# Minibinder design review: a cupin domain-containing protein

The target was a cupin domain-containing protein from Bacillaceae.

Target sequence: MIDDDGNYLVYSVFPFHPEKKFEIFTVDLKPGVSHISEKHIGEEYVLIQRGILTLDVQGEKFELNTDETIKFNANSEHIYINSSDELVRFYIIISYPD

Starting binder: MRPLRGGDGGIYLLSKKDLLRELIEIVRNGNYESKEDYELAAEVIRKIVREFISPEEAIKNKKEFKELMEALDELEEEAKKQ

Predicted structure:
Amino acid sequence: MIDDDGNYLVYSVFPFHPEKKFEIFTVDLKPGVSHISEKHIGEEYVLIQRGILTLDVQGEKFELNTDETIKFNANSEHIYINSSDELVRFYIIISYPD
Amino acid sequence: MRPLRGGDGGIYLLSKKDLLRELIEIVRNGNYESKEDYELAAEVIRKIVREFISPEEAIKNKKEFKELMEALDELEEEAKKQ
Repeated sequence: MIDDDGNYLVYSVFPFHPEKKFEIFTVDLKPGVSHISEKHIGEEYVLIQRGILTLDVQGEKFELNTDETIKFNANSEHIYINSSDELVRFYIIISYPD
Repeated sequence: MRPLRGGDGGIYLLSKKDLLRELIEIVRNGNYESKEDYELAAEVIRKIVREFISPEEAIKNKKEFKELMEALDELEEEAKKQ
């Protein structure tokens, strides 16, 4: 699945199933690209496979790498930012409430 | 009901080890149509864990990764049961 002309490529690793209560994607984010994610239900986890990602949640920025991850409530606007000159690849795991 | 004040907006920094443990629990708590369906989910999780934690690294640093590797073993055992 392609979401934004190659700048923000989303691949399903484990697709949404209403009964399973979770979903897993990978994302490739090109250098210099920012992608604003609309709020959605659930808890979101971001796990970095390659590169350094800056995540903006509610105006607060976090720099994440392969050893530093984050969990946050996705029911707020969040922005994925690649300020580096290399590709960033990361997992998004969403855990849905009952 | 569990009122959550989320004074920091519910934002938590985690180690990859702790995140992977939570991922295993998320998958264990899913509802699956068949044992094969659960086995496929467990295999996806196993591959993700191995992508971030090599078996050699886990053995060399076993105290640090003990809980994660036990949780992965439990997931795999449960996925194989009838």

All structures and outcomes were computed, not measured in the laboratory.

## 1. Positions 19, 26 and 52

The binder mutations Leu19→Lys, Ile26→Ala and Phe52→Tyr replaced side chains resting on target residues including Phe22, Tyr45, Leu47 and Tyr91. The variant was predicted to bind far worse than the starting design. No reliable pose emerged; placing a charge on a hydrophobic surface may have contributed.

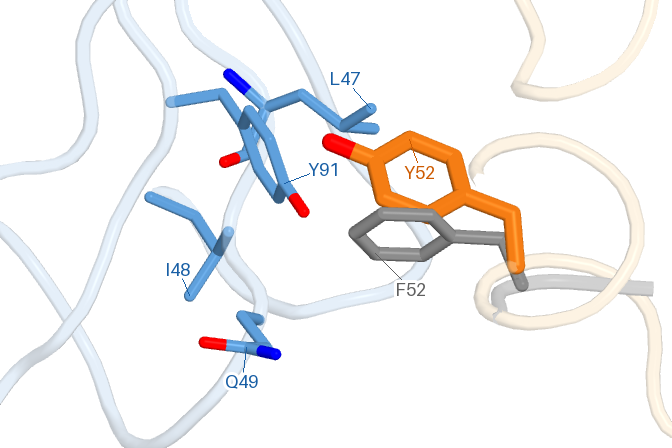
Phe52→Tyr, overlaid on the earlier pose, by target Leu47 and Tyr91 (old side chain gray, new orange, target blue). Dashes in these pictures mark polar contacts in a single prediction; some don't hold up in repeat predictions, and the text doesn't count them.

## 2. Positions 10, 13, 14 and 32

This step combined Gly10→Asp, Leu13→Phe, Leu14→Asn and Tyr32→Phe. Binder Leu13 had touched target Ile70, while its strand neighbour Leu14 covered target Tyr45 and Lys71 and paired backbones with Thr69. Predicted binding diminished. Phe13 additionally reached target Phe62 and Leu64, but Asn14 lost the packing and pairing, which probably outweighed that gain.

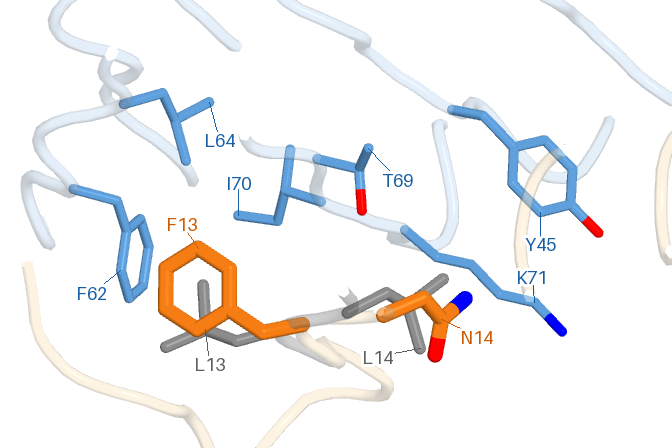
Leu13→Phe and Leu14→Asn with target Tyr45, Phe62, Thr69 and Ile70.

## 3. Positions 14, 32, 44 and 51

Leu14→Phe, Tyr32→Ser, Val44→Met and Glu51→Ala came next. Binder Tyr32 had lain against target Lys20 and Phe22, and Glu51 had hydrogen-bonded to target Gln49 and Tyr91. The set was predicted to diminish binding greatly. Phe14 kept the strand pairing, but Ser32 and Ala51 lost their predecessors' contacts, a plausible cost of shortening both.

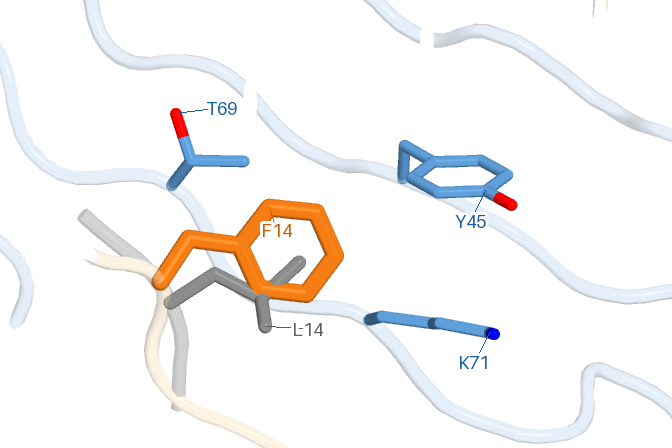
Leu14→Phe with target Tyr45, Thr69 and Lys71.

## 4. Positions 13, 14 and 27

Leu13→Arg, Leu14→Ala and Val27→Thr altered residues touching target Ile70, Tyr45 and Phe22, respectively. Much worse binding was predicted. Arg13 formed a salt bridge with target Glu68, and Ala14 retained only backbone bonds, suggesting that polar contacts could not replace the strand's hydrophobic packing.

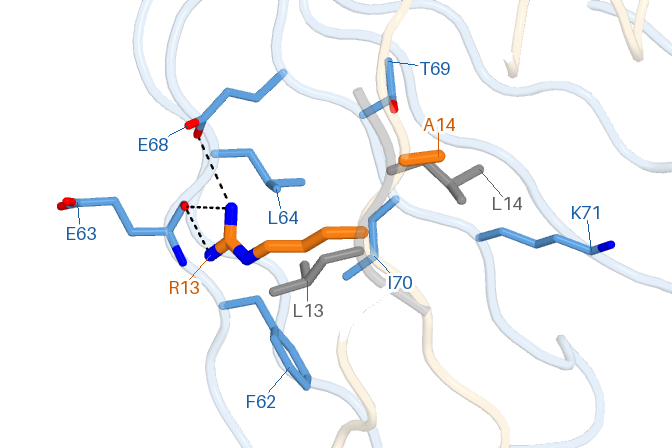
Leu13→Arg and Leu14→Ala with target Glu63, Glu68, Thr69 and Ile70.

## 5. Positions 10, 13, 19 and 23

The mutations were Gly10→Lys, Leu13→Met, Leu19→Pro and Leu23→Phe. In the binder's first helix, Leu19 had contacted target Tyr45, Leu47 and Thr69, while Leu23 met target Ile93. This design was predicted to bind far worse. Its pose was uncertain, and proline, lacking a backbone hydrogen-bond donor, may have disturbed the helix.

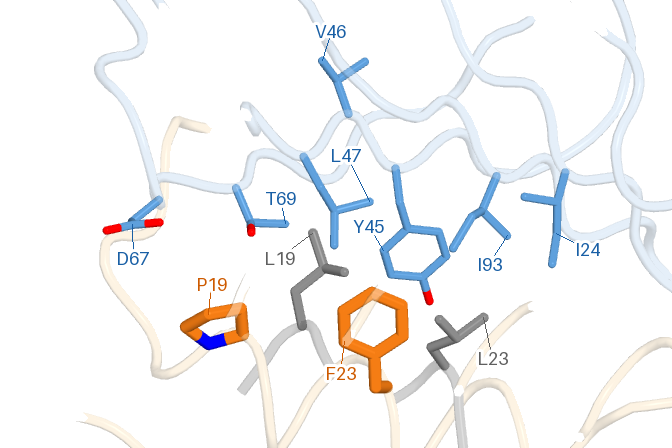
Leu19→Pro and Leu23→Phe with target Tyr45, Leu47 and Ile93.

## 6. Positions 11, 31, 48 and 52

Ile11→Val, Asn31→Asp, Ile48→Leu and Phe52→Ile were tried together. Binder Ile11 had spanned target Val57, Phe62 and Ile70. Predicted binding was essentially unchanged, so the starting design remained the running best. The pose shifted and Val11 and Ile52 reached less of the target, but they and Leu48 still packed against it, perhaps because each stayed hydrophobic.

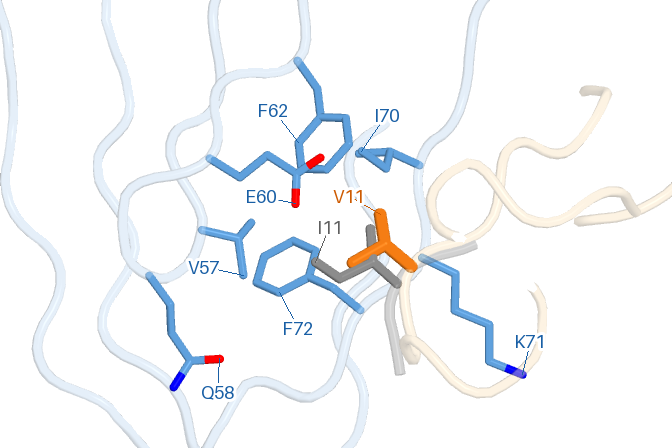
Ile11→Val with target Val57, Phe62 and Ile70.

## 7. Positions 5, 20, 30 and 39

This step introduced Arg5→Lys, Leu20→Phe, Gly30→Ala and Glu39→Leu. Binder Leu20 had grazed target Leu47; the others had no consistent contact. The combination was predicted to boost binding and became the running best, with all four mutations carried forward.

Phe20 settled against target Leu47, and Ala30 against target Lys21 and Phe22. The binder also gained contacts with target Pro15 and Phe16, although its Asn31 lost a hydrogen bond. Broader nonpolar coverage probably helped, but no mutation was tested alone.

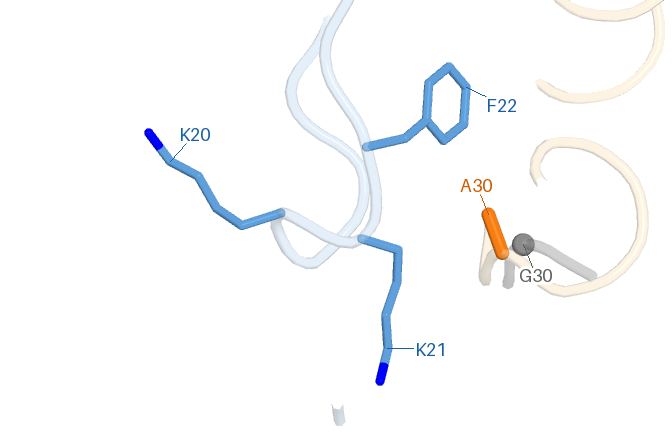
Gly30→Ala with target Lys20, Lys21 and Phe22.

## 8. Positions 14, 23, 31 and 52

Leu14→Ala, Leu23→Ile, Asn31→Lys and Phe52→Trp followed. Binder Phe52 had nestled among target Leu47, Ile48, Gln49 and Tyr91. Against the new running best, predicted binding diminished sharply. Trp52 hydrogen-bonded to the backbone of target Ile48 but left Gln49 and Tyr91, and binder Ala14 lost its side-chain packing. Either loss could have mattered.

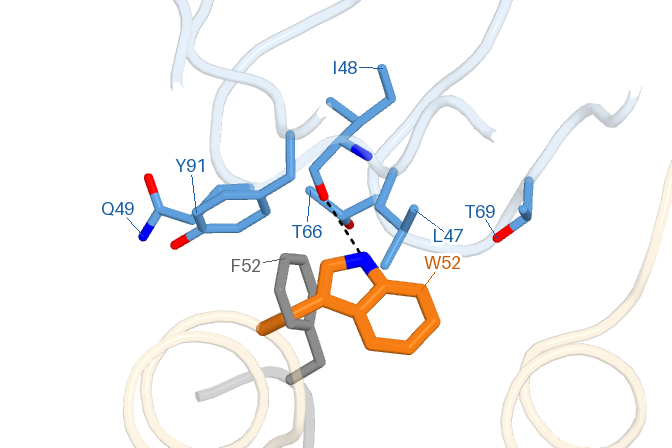
Phe52→Trp with target Leu47, Ile48, Gln49 and Tyr91.

## 9. Positions 13, 15, 30 and 51

The binder received Leu13→Val, Ser15→Ala, Ala30→Ser and Glu51→Met. Its Ala30 had touched target Lys21 and Phe22, and Glu51 had bonded to target Gln49 and Tyr91. It was predicted to bind much worse. Met51 could not keep those hydrogen bonds, and binder positions 26, 30 and 32 lost target Phe22. New contacts there from the second helix apparently did not compensate.

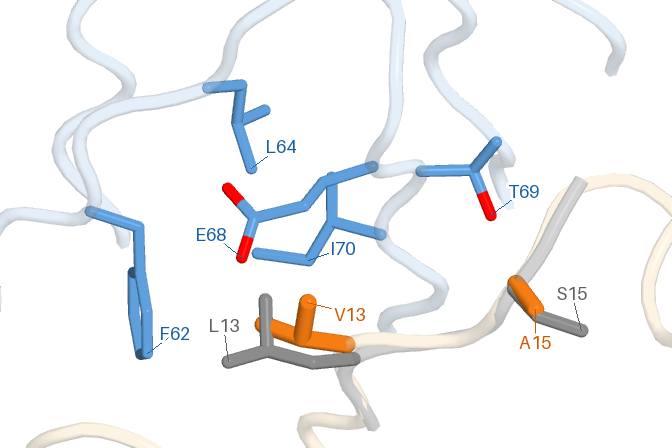
Leu13→Val and Ser15→Ala with target Thr69 and Ile70.

## 10. Positions 22, 27 and 48

This step made Glu22→Gln, Val27→Ile and Ile48→Ala. Binder Glu22 had formed a salt bridge with target Lys71, and Ile48 had covered target Ile24 and Tyr91. The mutations were predicted to diminish binding severely. Gln22 hydrogen-bonded to target Tyr45 and Lys71, while Ala48 touched only target Phe14. The missing charge and hydrophobic bulk were both plausible causes.

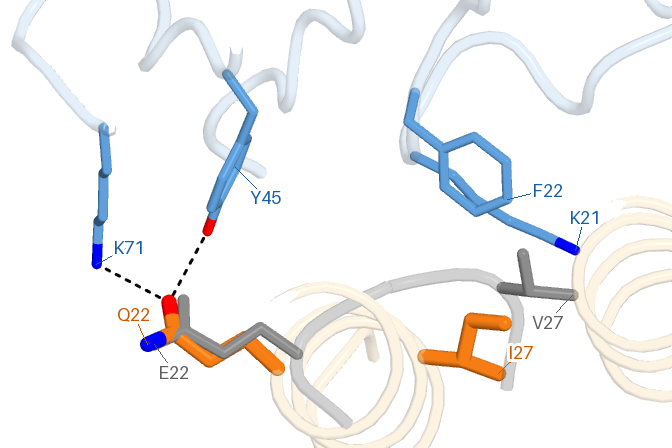
Glu22→Gln and Val27→Ile with target Phe22, Tyr45 and Lys71.

## 11. Positions 19, 22 and 31

Leu19→Thr and Glu22→Trp, both at residues touching target Tyr45, were joined by Asn31→Asp. The prediction was for far worse binding. In a shifted pose, Trp22 met target Tyr45 and Ile93 but offered no salt bridge, and Thr19 merely brushed target Thr69. The added aromatic contact seemed insufficient to offset these losses.

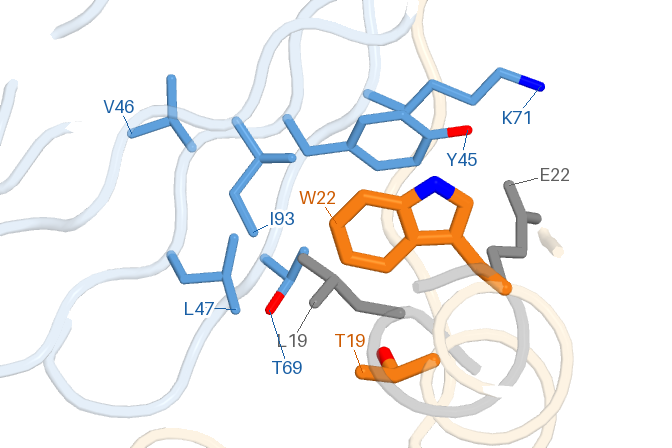
Glu22→Trp and Leu19→Thr with target Tyr45, Thr69, Lys71 and Ile93.

## 12. Positions 15, 16, 27 and 51

Ser15→His, Lys16→Arg, Val27→Ala and Glu51→Met were combined. Binder Lys16 had sat loosely by target Leu47 and Asp67, and Val27 against target Phe22. The variant was predicted to bind worse. Arg16 gained packing on target Leu47 and a salt bridge with Asp67, but losing the binder's Glu51 hydrogen bonds or trimming Val27 may have cost more.

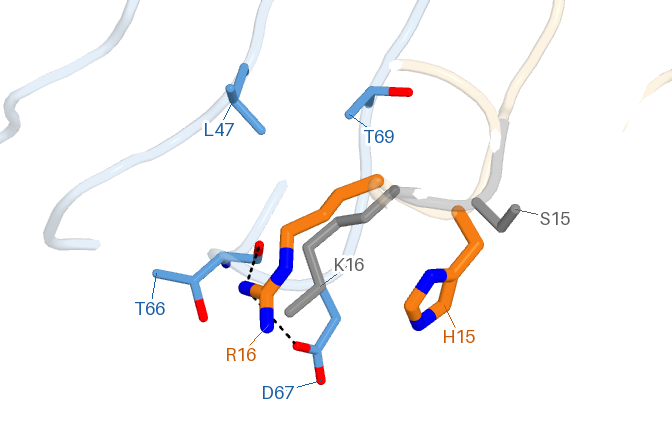
Lys16→Arg and Ser15→His with target Leu47, Thr66 and Asp67.

## 13. Positions 14, 51 and 57

Next came Leu14→Phe, Glu51→Arg and Glu57→Asn. Binder Glu51 had linked target Gln49 and Tyr91, while Glu57 lay near the like-charged target Asp67. Predicted binding diminished greatly. Asn57 removed that charge pairing, but Arg51 bonded only to target Tyr91, and binder Ala30 and Tyr32 lost target Phe22. Those losses probably dominated.

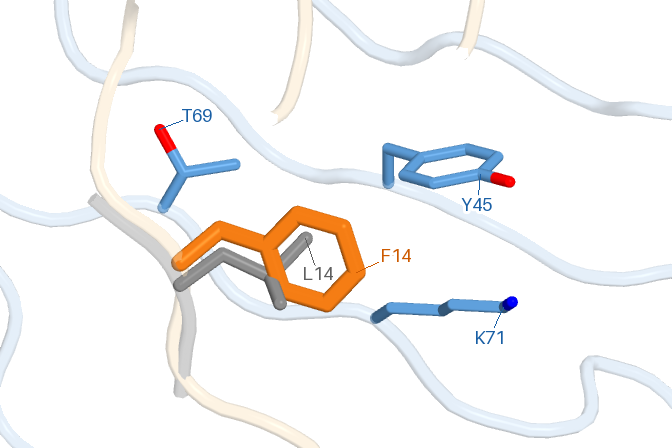
Leu14→Phe beside target Tyr45, Thr69 and Lys71.

## 14. Positions 19, 44, 45 and 57

The mutations were Leu19→Gln, Val44→Tyr, Ile45→Arg and Glu57→Tyr. Binder Leu19 had rested on target Tyr45, Leu47 and Thr69, and Val44 on target Phe14. The design was predicted to bind far worse and could not be placed reliably. A polar residue at position 19 was again a suspect, though no contacts were available to confirm it.

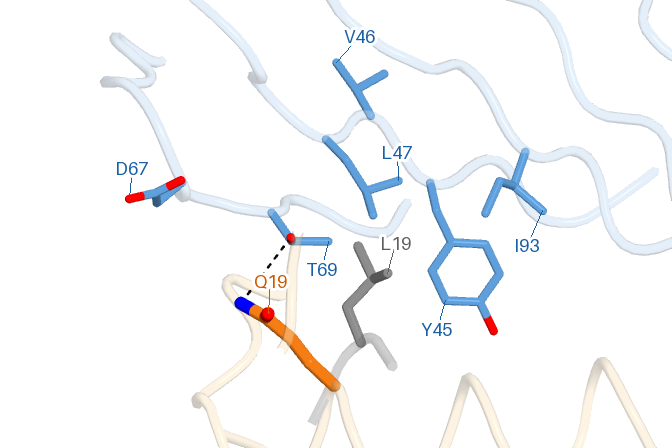
Leu19→Gln with target Tyr45, Leu47 and Thr69.

## 15. Positions 2, 8, 19 and 22

Arg2→Tyr and Asp8→Arg changed loop residues without stable target contacts, while Leu19→Tyr and Glu22→Asp changed two partners of target Tyr45. Worse binding was predicted. Tyr19 additionally reached target Val46 and Ile93, but the shorter Asp22 lost the hydrogen bond and salt bridge, and binder Leu14 lost its backbone pairing. Extra packing apparently could not replace these bonds.

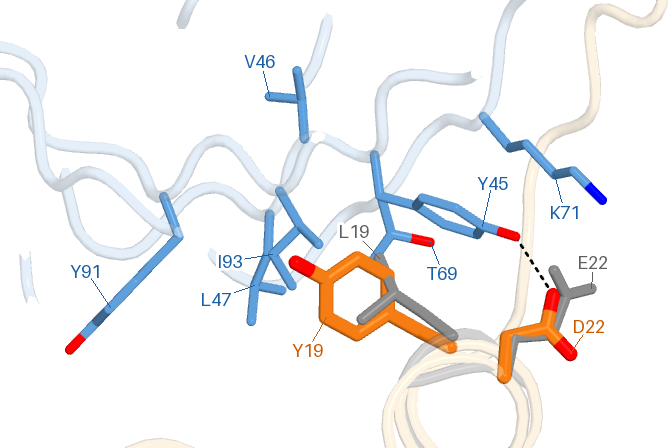
Leu19→Tyr and Glu22→Asp with target Tyr45, Val46, Lys71 and Ile93.

## 16. Positions 12, 14, 16 and 37

This step tried Tyr12→Leu, Leu14→Asn, Lys16→Asn and Asp37→Tyr. Binder Tyr12 and Leu14 had paired backbones with target Lys71 and Thr69. The set was predicted to diminish binding markedly. The pose moved and binder Ile11 and Leu13 took over those pairings, suggesting a slipped strand that pulled Ile11 from its hydrophobic site.

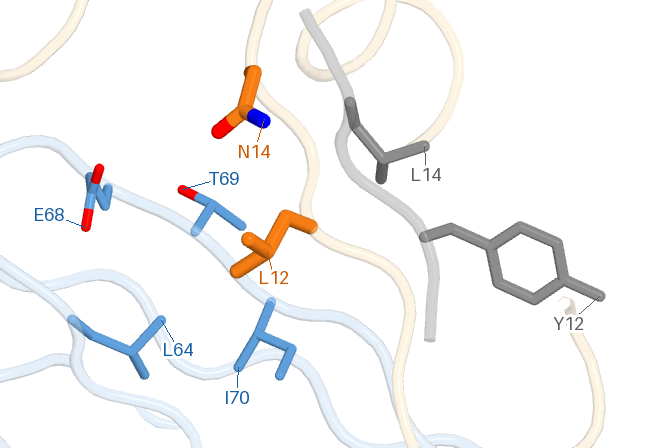
Tyr12→Leu and Leu14→Asn, with the old binder overlaid on the new pose, near target Glu68, Thr69 and Ile70.

## 17. Positions 17, 44 and 45

Lys17→Phe, Val44→Thr and Ile45→Ala were made together. Binder Lys17 had no lasting contact, Val44 touched target Phe14, and Ile45 skimmed target Ile24. The variant was predicted to bind better and became the running best. Thr44 kept target Phe14, and binder Lys16 gained packing on target Leu47. Neither Phe17 nor Ala45 engaged the target steadily, so the contacts did not clearly explain the gain.

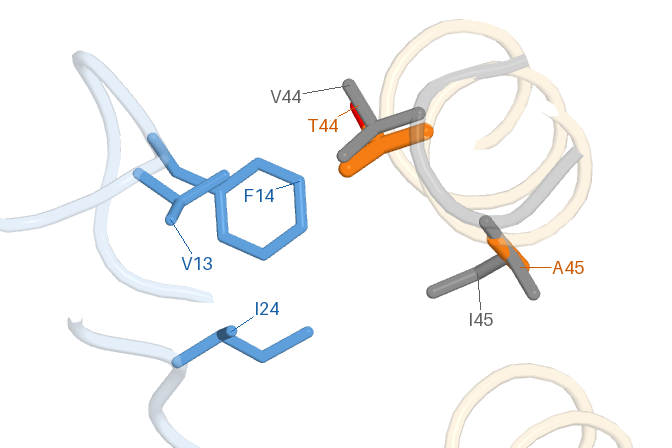
Val44→Thr and Ile45→Ala with target Val13, Phe14 and Ile24.

## The resulting design

The best design carried the mutations of steps 7 and 17. It had a confidently modelled interface and was predicted to bind better than the start.

Final binder: MRPLKGGDGGIYLLSKFDLFRELIEIVRNANYESKEDYLLAAETARKIVREFISPEEAIKNKKEFKELMEALDELEEEAKKQ

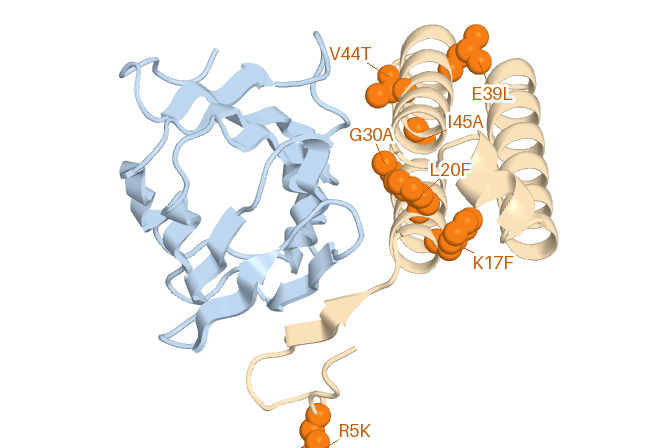
The final complex, with the target pale blue, the binder pale orange and side chains changed from the start as orange spheres.

## What this target wants

Because mutations always came in groups, preferences at single positions remain inferences. The predictions favored a binder strand paired through Tyr12 and Leu14 with target Lys71 and Thr69, with hydrophobic residues at binder positions 11 and 13 over target Ile70.

In the first helix, they favored nonpolar Leu19, Phe20, Leu23, Ile26 and Val27 across target Phe22, Tyr45, Leu47 and Ile93. Binder Glu22 supplied the charge and reach for target Lys71 and Tyr45, and Ala30 and Tyr32 in the following loop covered target Phe22. In the second helix, they favored sizeable hydrophobic side chains at 48 and 52, with Glu51 hydrogen-bonding to target Gln49 and Tyr91.

The predictions disfavored every variant that replaced binder Leu14, Leu19, Glu22 or Glu51, and polar residues or proline at 19 accompanied unreliable or shifted poses, except for the aromatic tyrosine. They favored keeping this core and varying its margins over trading established contacts for new ones.